# A nanobody against a Brevundimonas YraN family protein

Target, a YraN family protein from Brevundimonas: MRCPPDHLPEPRAAQRAARSRKGLNARKQGHQGEWLAALYLMAKGYQILGFRLKTPQAEIDLLARKGSILAVVEVKRRQSPELALMALSSDQQERLLNAGNRIVRTRPSLQKLEPRLDLIALSPGRLPRHLKGLTTTQGTAF

Starting nanobody: EVQLVESGGGLVQAGGSLRLSCVASGITFGNNFVAWYRQPPGNERDWVATIQGKFILYADSVKGRFTVSRDNAKNTLYLQMNSLEPEDTATYYCWDKSSEIWGQGTLVTVSS

Backbone model:
Amino acid sequence: MRCPPDHLPEPRAAQRAARSRKGLNARKQGHQGEWLAALYLMAKGYQILGFRLKTPQAEIDLLARKGSILAVVEVKRRQSPELALMALSSDQQERLLNAGNRIVRTRPSLQKLEPRLDLIALSPGRLPRHLKGLTTTQGTAF
Amino acid sequence: EVQLVESGGGLVQAGGSLRLSCVASGITFGNNFVAWYRQPPGNERDWVATIQGKFILYADSVKGRFTVSRDNAKNTLYLQMNSLEPEDTATYYCWDKSSEIWGQGTLVTVSS
């Protein structure tokens, strides 16, 4: 018996064509989405440190800090937060967190911060949804 | 052969608690995308919660009352359900995206 979550991808033929156009539109929407995510985070008291930071492990969409936390932020524009989370694979999550760990190791001004992987999901007609990832000190549950 | 087996369902009074388990065999959950769904009697299956890697997302109707956790040593996903209400009555299922397999379900009945 198979009953996938709501709003799973369309049939393969349409999905293949949508992925080609999605690549172009995602780049344009990525710029707009990252800006919106940054404004949202600033309203929540975060200091924005940079956009599209390249590291050997990954390219970080948005880097921000609040208190002792260094937020390594991935921005996904999807129809729902669950689809945004589905698009952020566990492998990508690991690479992004490793990039954050490298940043705190190699940048003196940031060495005291604890990196945390965050997801900001942008869905049509909704406020941004900010998901804070688990850290090793927080365990496996929220 | 890949299997997901839910357990821990039963009859509980409103305000009570239950912990559901979903044990996987034939695959390793690890950091996979795994979700809890429920199907109330006579209704369609509703999403409850999802875990993938470092993130957990809850449906609004259960946020604050339900908690998802995972024990990778036992290859088991848990759903702790607190402050249960009669509308939580349903068959609860786990689903694994990588295998696209559903469990058999475990029935939870909440009486007033």

Residues are numbered sequentially along each chain, without an antibody numbering scheme. All structures and binding outcomes here are computational estimates, and none has been measured.

At the start, the binder's CDR2 lies across a largely hydrophobic target surface that includes Leu85, Leu88 and Leu131. CDR1 and CDR3 meet target Met86, while CDR3 and the framework also reach the target's N-terminus. Each design is built on, and compared with, the best so far, called the template.

## CDR2 and CDR3 around Leu85 and Met86

The first design introduces Q52M+I56M+W95I. The predicted outcome is a large decline in binding. In the template, binder Gln52 hydrogen-bonds to the backbone of target Leu85 and Leu88, Trp95 rests on target Pro5, and Ile56 only grazes Thr140. Methionine cannot replace those side-chain bonds, and isoleucine offers less surface than tryptophan. The variant has no reliable pose, so these explanations are inferences.

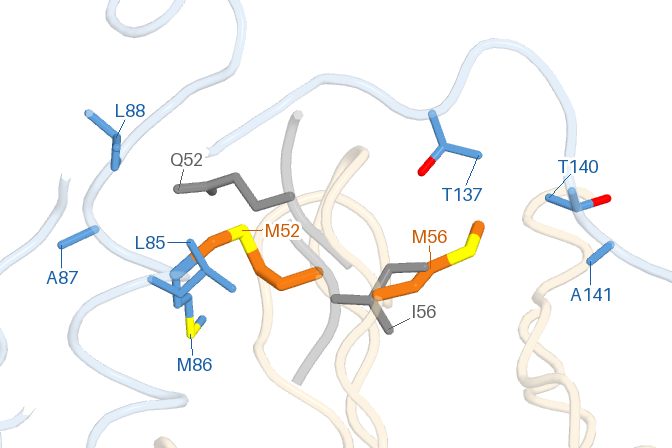
Q52M and I56M near target Leu85, Leu88 and Thr140, with old side chains gray, new ones orange and target residues blue. Each close-up shows one of several predicted models, with close polar atoms joined by dashes; the text counts only contacts that most of the models share.

In the K97R+S98A+E100D variant, the modelled interaction is greatly weakened. Binder Lys97 lies against target Met86, while Ser98 and Glu100 have no lasting partners. The mutations are conservative, and the contacts do not explain why the binding mode becomes uncertain.

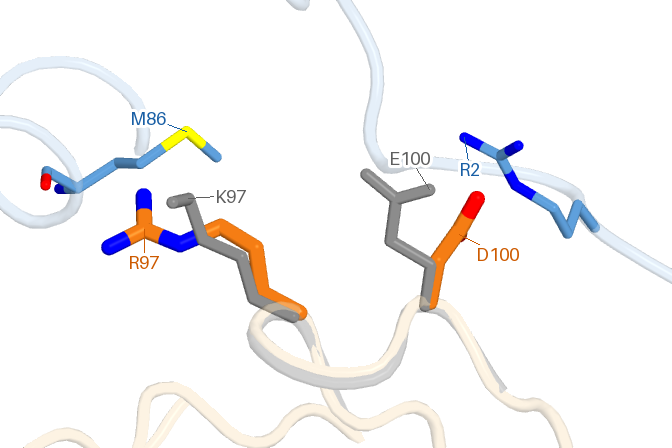
Superposed view of K97R and E100D with target Arg2 and Met86.

Introducing Q52W+W95V is predicted to impair binding severely, and the complex is poorly defined. A bulky indole probably cannot reproduce binder Gln52's bonds to the target backbone, and valine may fall short of target Pro5.

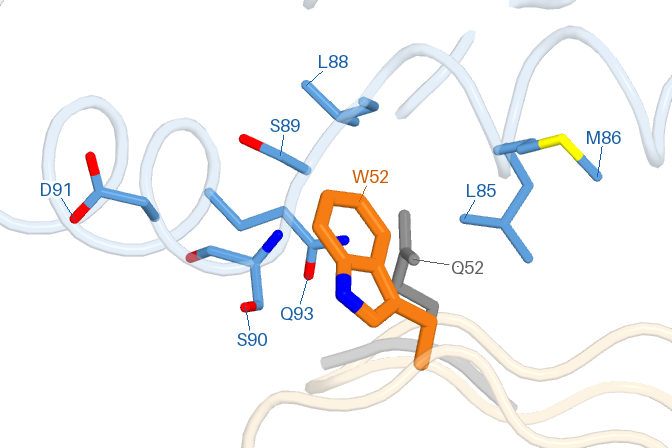
Superposed view of Q52W with target Leu85, Leu88 and Gln93.

With G53T+F55Y, the template is expected to remain the better binder by far. Binder Phe55 nestles among target residues including Leu85, Leu88, Leu117, Leu119 and Leu131, where an added hydroxyl may be costly to bury. Gly53 only brushes target Ser90 and Gln93. No dependable pose shows how threonine fits there.

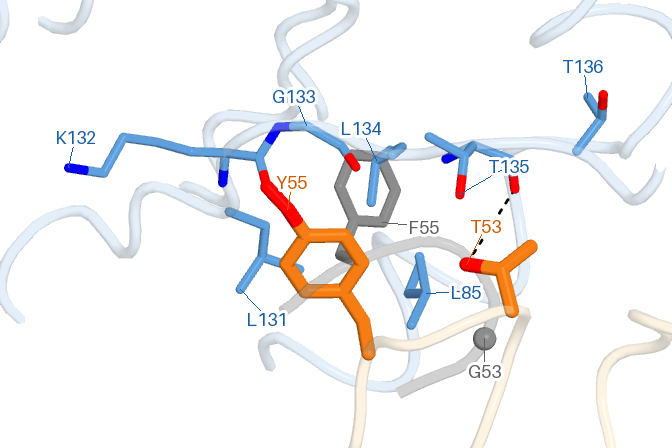
F55Y and G53T beside target Leu85 and Leu131 through Thr136.

Next comes I56L+Y58L, and the computed outcome is a steep decline, with no clear docking. Binder Ile56 and Tyr58 make only glancing contact with target Thr140 and Arg129, respectively. That hardly explains the loss, though they may help shape CDR2.

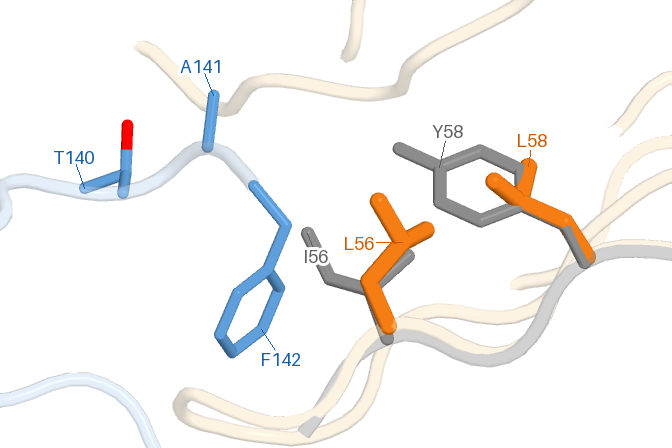
Superposed view of I56L and Y58L with target Thr140, Ala141 and Phe142.

In the Q52S+G53S+L57F design, predicted binding is much weaker and the pose unresolved. Serine may be too short to make binder Gln52's hydrogen bonds, and it restricts the backbone more than Gly53 does. Binder Leu57 fits against target Pro81, Glu82 and Leu131, where a rigid ring could be crowded.

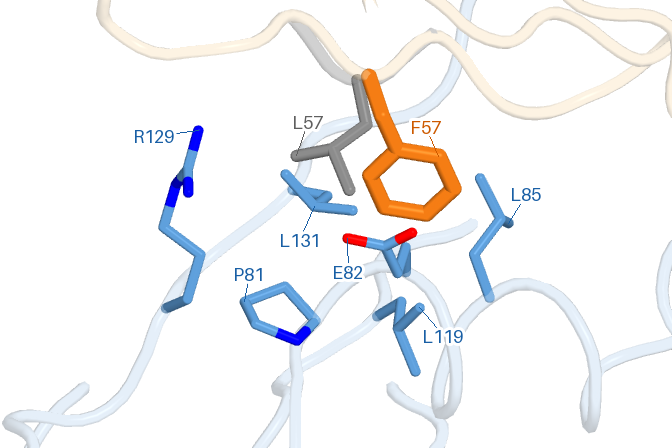
Superposed view of L57F with target Pro81, Glu82 and Leu131.

## Position 100 and the patch around Glu82

On its own, E100Q impairs predicted binding and leaves the pose uncertain. It removes a charge from a binder position with no persistent target partner, so direct contacts do not account for the result.

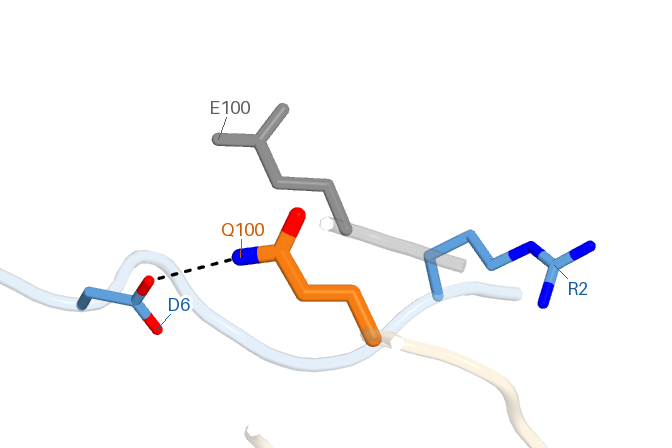
E100Q with target Arg2 and Asp6.

If F33W+L57K is adopted, the model leaves the template far ahead and cannot place the variant reliably. Binder Phe33 sits against target Met86, where tryptophan may be too large. Lysine at 57 could pair with target Glu82, but it also brings a charge to the nonpolar Pro81 and Leu131.

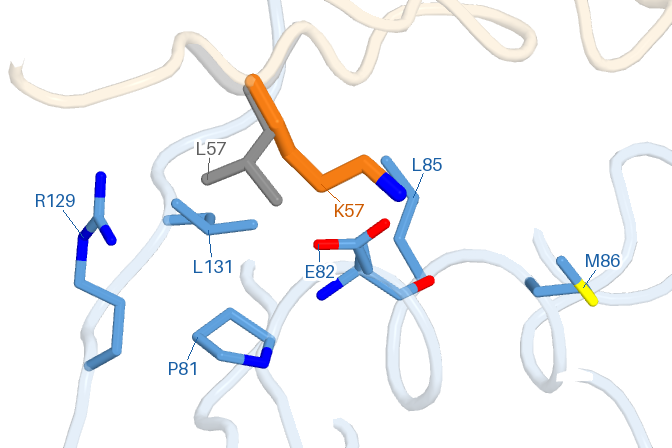
Superposed view of L57K with target Pro81, Glu82, Arg129 and Leu131.

The next change is W95Y+E100D. The expected outcome is a decline, again without a settled pose. Tyrosine keeps an aromatic face at binder position 95 but may cover target Pro5 less well. The shorter acid at 100 has no established contact to lose.

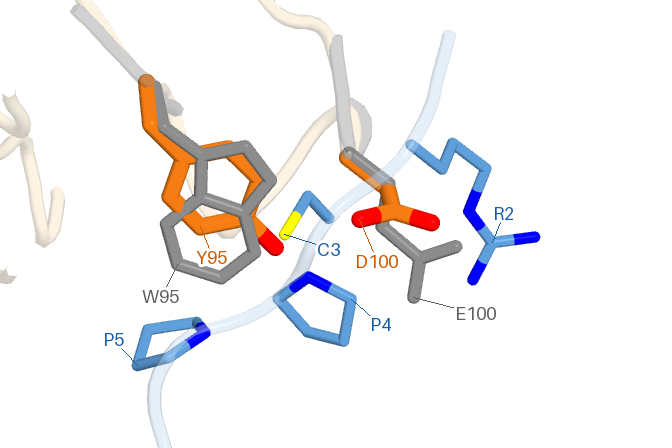
Superposed view of W95Y and E100D with target Arg2, Cys3 and Pro5.

In the L57V+E100D variant, the computed interaction is sharply weakened and its geometry unclear. Valine may be too short to bridge target Pro81 and Leu131 as binder Leu57 does. E100D appears in other losing designs, however, so it may share responsibility.

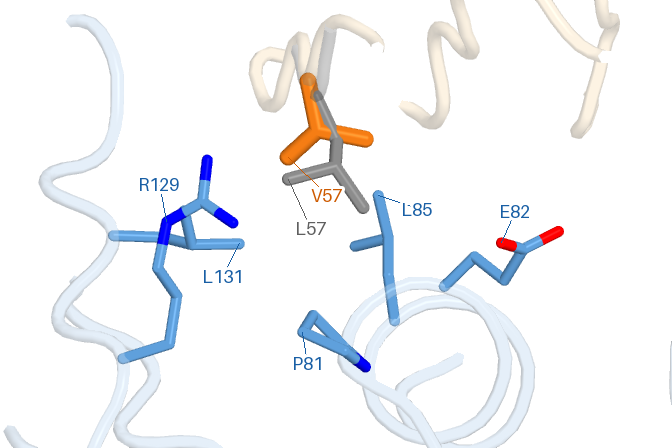
Superposed view of L57V with target Pro81, Glu82 and Leu131.

## CDR2 along Leu131 to Leu134

Placed in the template, K54F+L57G is predicted to harm binding greatly. Binder Lys54 leans on target Gly133 and bonds to Gln93 and Leu134 through its backbone, which phenylalanine could in principle still do. Removing the Leu57 side chain is the likelier cost, though no trustworthy pose confirms it.

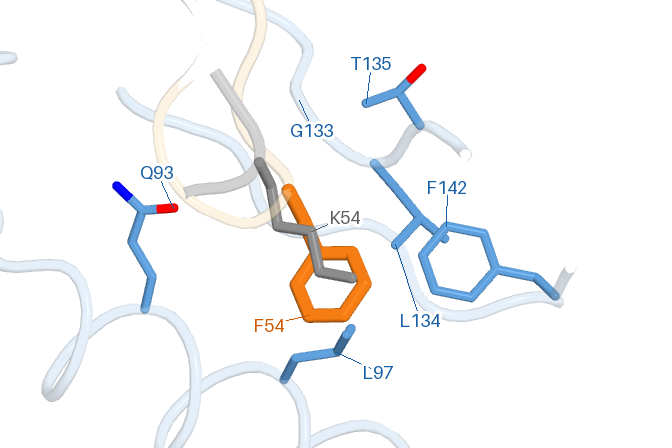
K54F with target Gln93, Gly133 and Leu134.

With G53N+F55V+E100I, the template is expected to be outperformed by a wide margin. The nanobody adopts a different pose. Binder Asn53 hydrogen-bonds to the backbone of target Gly133 and lies against Thr135, where glycine had no side chain to offer. Val55 gives up phenylalanine's broad footprint for a compact fit on target Leu131 and Leu134, and Ile100 has no stable partner. The smaller residue at 55 may let CDR2 settle along this stretch, but the mutations cannot be credited separately. This design becomes the template.

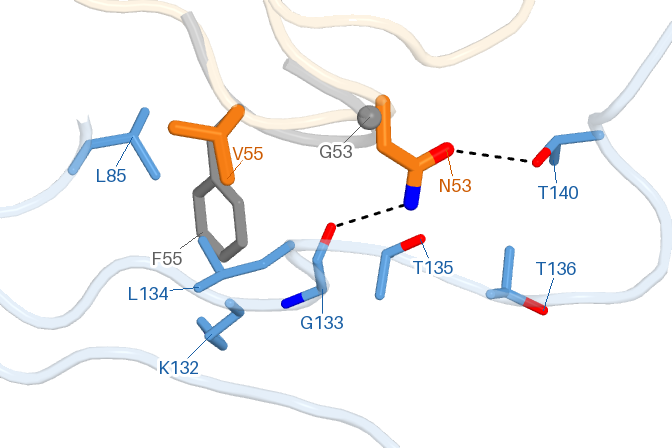
Superposed view of F55V and G53N with target Leu85, Gly133, Leu134 and Thr135.

The following design makes F33N+V55Q+L57W. The modelled outcome is a large decline, with no well-defined complex. Binder Phe33 now covers target Leu85 and Met86, and Val55 meets two leucines, so polar amides probably suit neither place. Tryptophan may also overfill Leu57's space beside target Pro81.

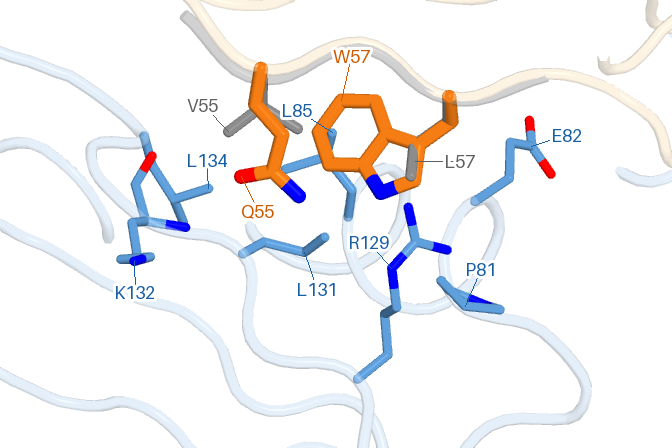
Superposed view of L57W and V55Q with target Pro81, Glu82, Leu131 and Leu134.

## The Met86 backbone and the CDR2 loop

In the T28S+K97R variant, the predicted interaction is strengthened. Binder Lys97 already hydrogen-bonds to the backbone of target Met86. Arginine keeps that bond, adds one to the Leu88 backbone and lies against Met86 and Ser89, as suits a guanidinium group able to donate in several directions. Ser28 loses threonine's faint touch on target Phe142. As the pose shifts, binder Asp60 gains a salt bridge with target Arg126, and Asn53 slips off Thr135.

Arginine is the plausible contributor, though it is not tested alone. Its earlier loss came with different companion mutations and a different template pose. Both mutations are carried forward.

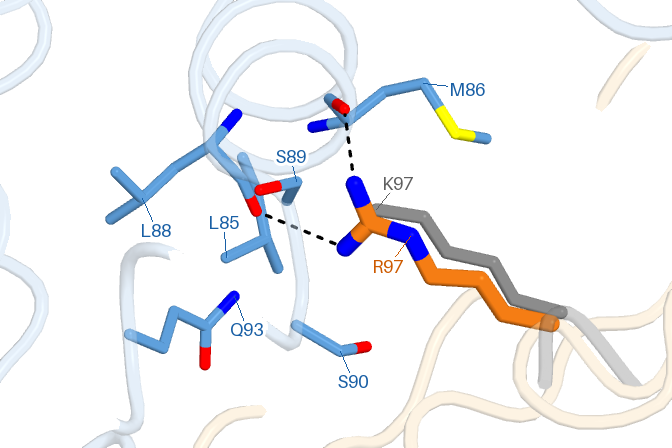
K97R with target Met86, Leu88 and Ser89.

Introducing T50L+Q52M+V55Y strongly impairs computed binding and leaves the docking in doubt. Binder Gln52 now hydrogen-bonds to target Gln93 and the Leu134 backbone, a role methionine cannot fill. Tyrosine may be too large and polar for Val55's place, and leucine may crowd target Glu82 and Leu85, which Thr50 just skims.

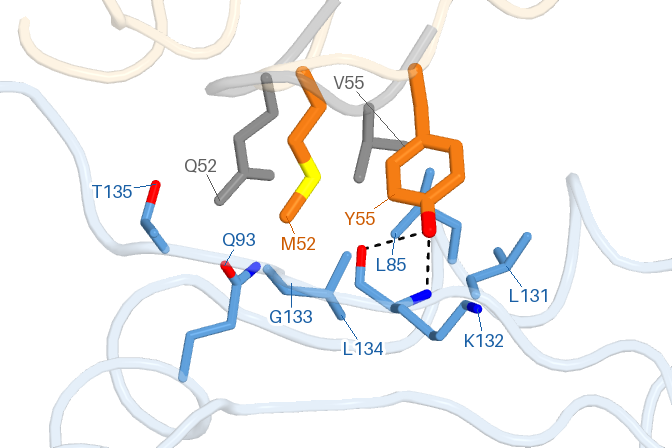
V55Y and Q52M with target Gln93, Leu131 and Leu134.

If R97H goes ahead, the template is predicted to stay much the better binder. The variant has no secure pose. Histidine is shorter and usually neutral, and it probably cannot span the backbone of target Met86 and Leu88. This lone mutation shows that position 97 matters in the model.

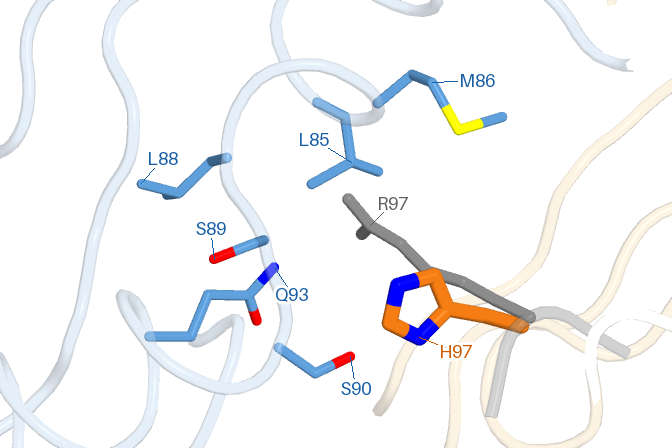
Superposed view of R97H with target Met86, Leu88 and Ser89.

Another design carries I56Y+R97Y. The predicted outcome is a large decline, with an uncertain binding mode. Tyrosine's single hydroxyl is probably a poor substitute for binder Arg97's flexible set of donors, consistent with the histidine result. Ile56 lightly touches target Arg129, and its share is unknown.

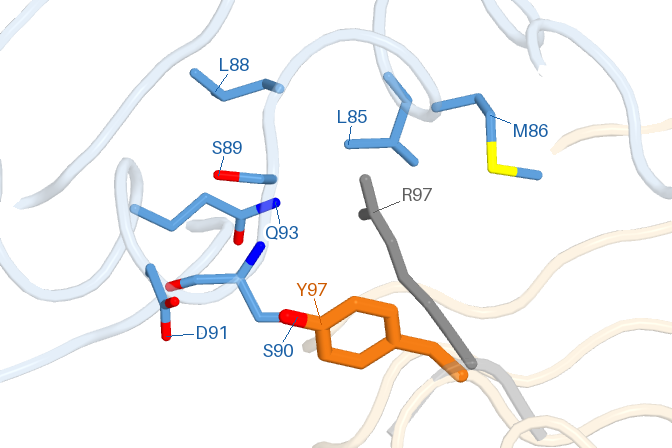
Superposed view of R97Y with target Met86, Leu88 and Ser89.

In the N53F variant, the modelled interaction is strengthened. The binder trades Asn53's hydrogen bond to target Gly133 for a ring lying across Leu134, Thr135 and Thr136. The pose shifts, and binder Arg97 loses its close packing against Met86 and Ser89 while keeping its backbone bonds. The added nonpolar contact apparently outweighs those losses, and the mutation is kept.

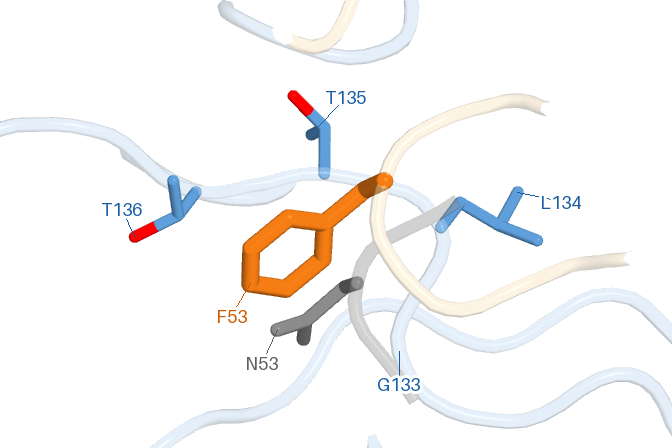
N53F with target Gly133, Leu134, Thr135 and Thr136.

## The interface as a whole

The best design carries T28S+G53F+F55V+K97R+E100I relative to the start. It is predicted to bind far better, with a confidently modelled interface.

Final nanobody: EVQLVESGGGLVQAGGSLRLSCVASGISFGNNFVAWYRQPPGNERDWVATIQFKVILYADSVKGRFTVSRDNAKNTLYLQMNSLEPEDTATYYCWDRSSIIWGQGTLVTVSS

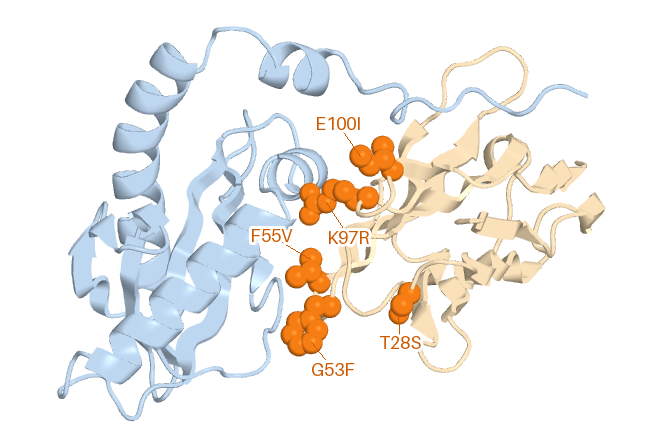
The final complex, with the target pale blue, the binder pale orange and side chains that differ from the start as orange spheres.

The predictions favor a hydrophobic CDR2 face. This means an aromatic ring at binder position 53 over target Leu134 to Thr136, a compact valine at 55 against Leu131 and Leu134, and leucine at 57 against Pro81, Glu82 and Leu131. Binder Phe33 and Trp95 cover target Met86, and Trp47 rests against Glu82.

They also favor long hydrogen-bonding side chains at two places: binder Gln52, for target Gln93 and the Leu134 backbone, and Arg97, for the backbone of Met86 and Leu88. Binder Asp60 adds a salt bridge to target Arg126. Binder Lys63 remains near the like-charged target Arg129, a possible repulsion that no design tests.

The models argue against histidine or tyrosine at 97, tyrosine or glutamine at 55, and replacing Phe33, Gln52, Leu57 or Trp95. Apart from R97H, those warnings come from combined mutations and are less certain position by position. Only N53F has a predicted benefit shown in isolation.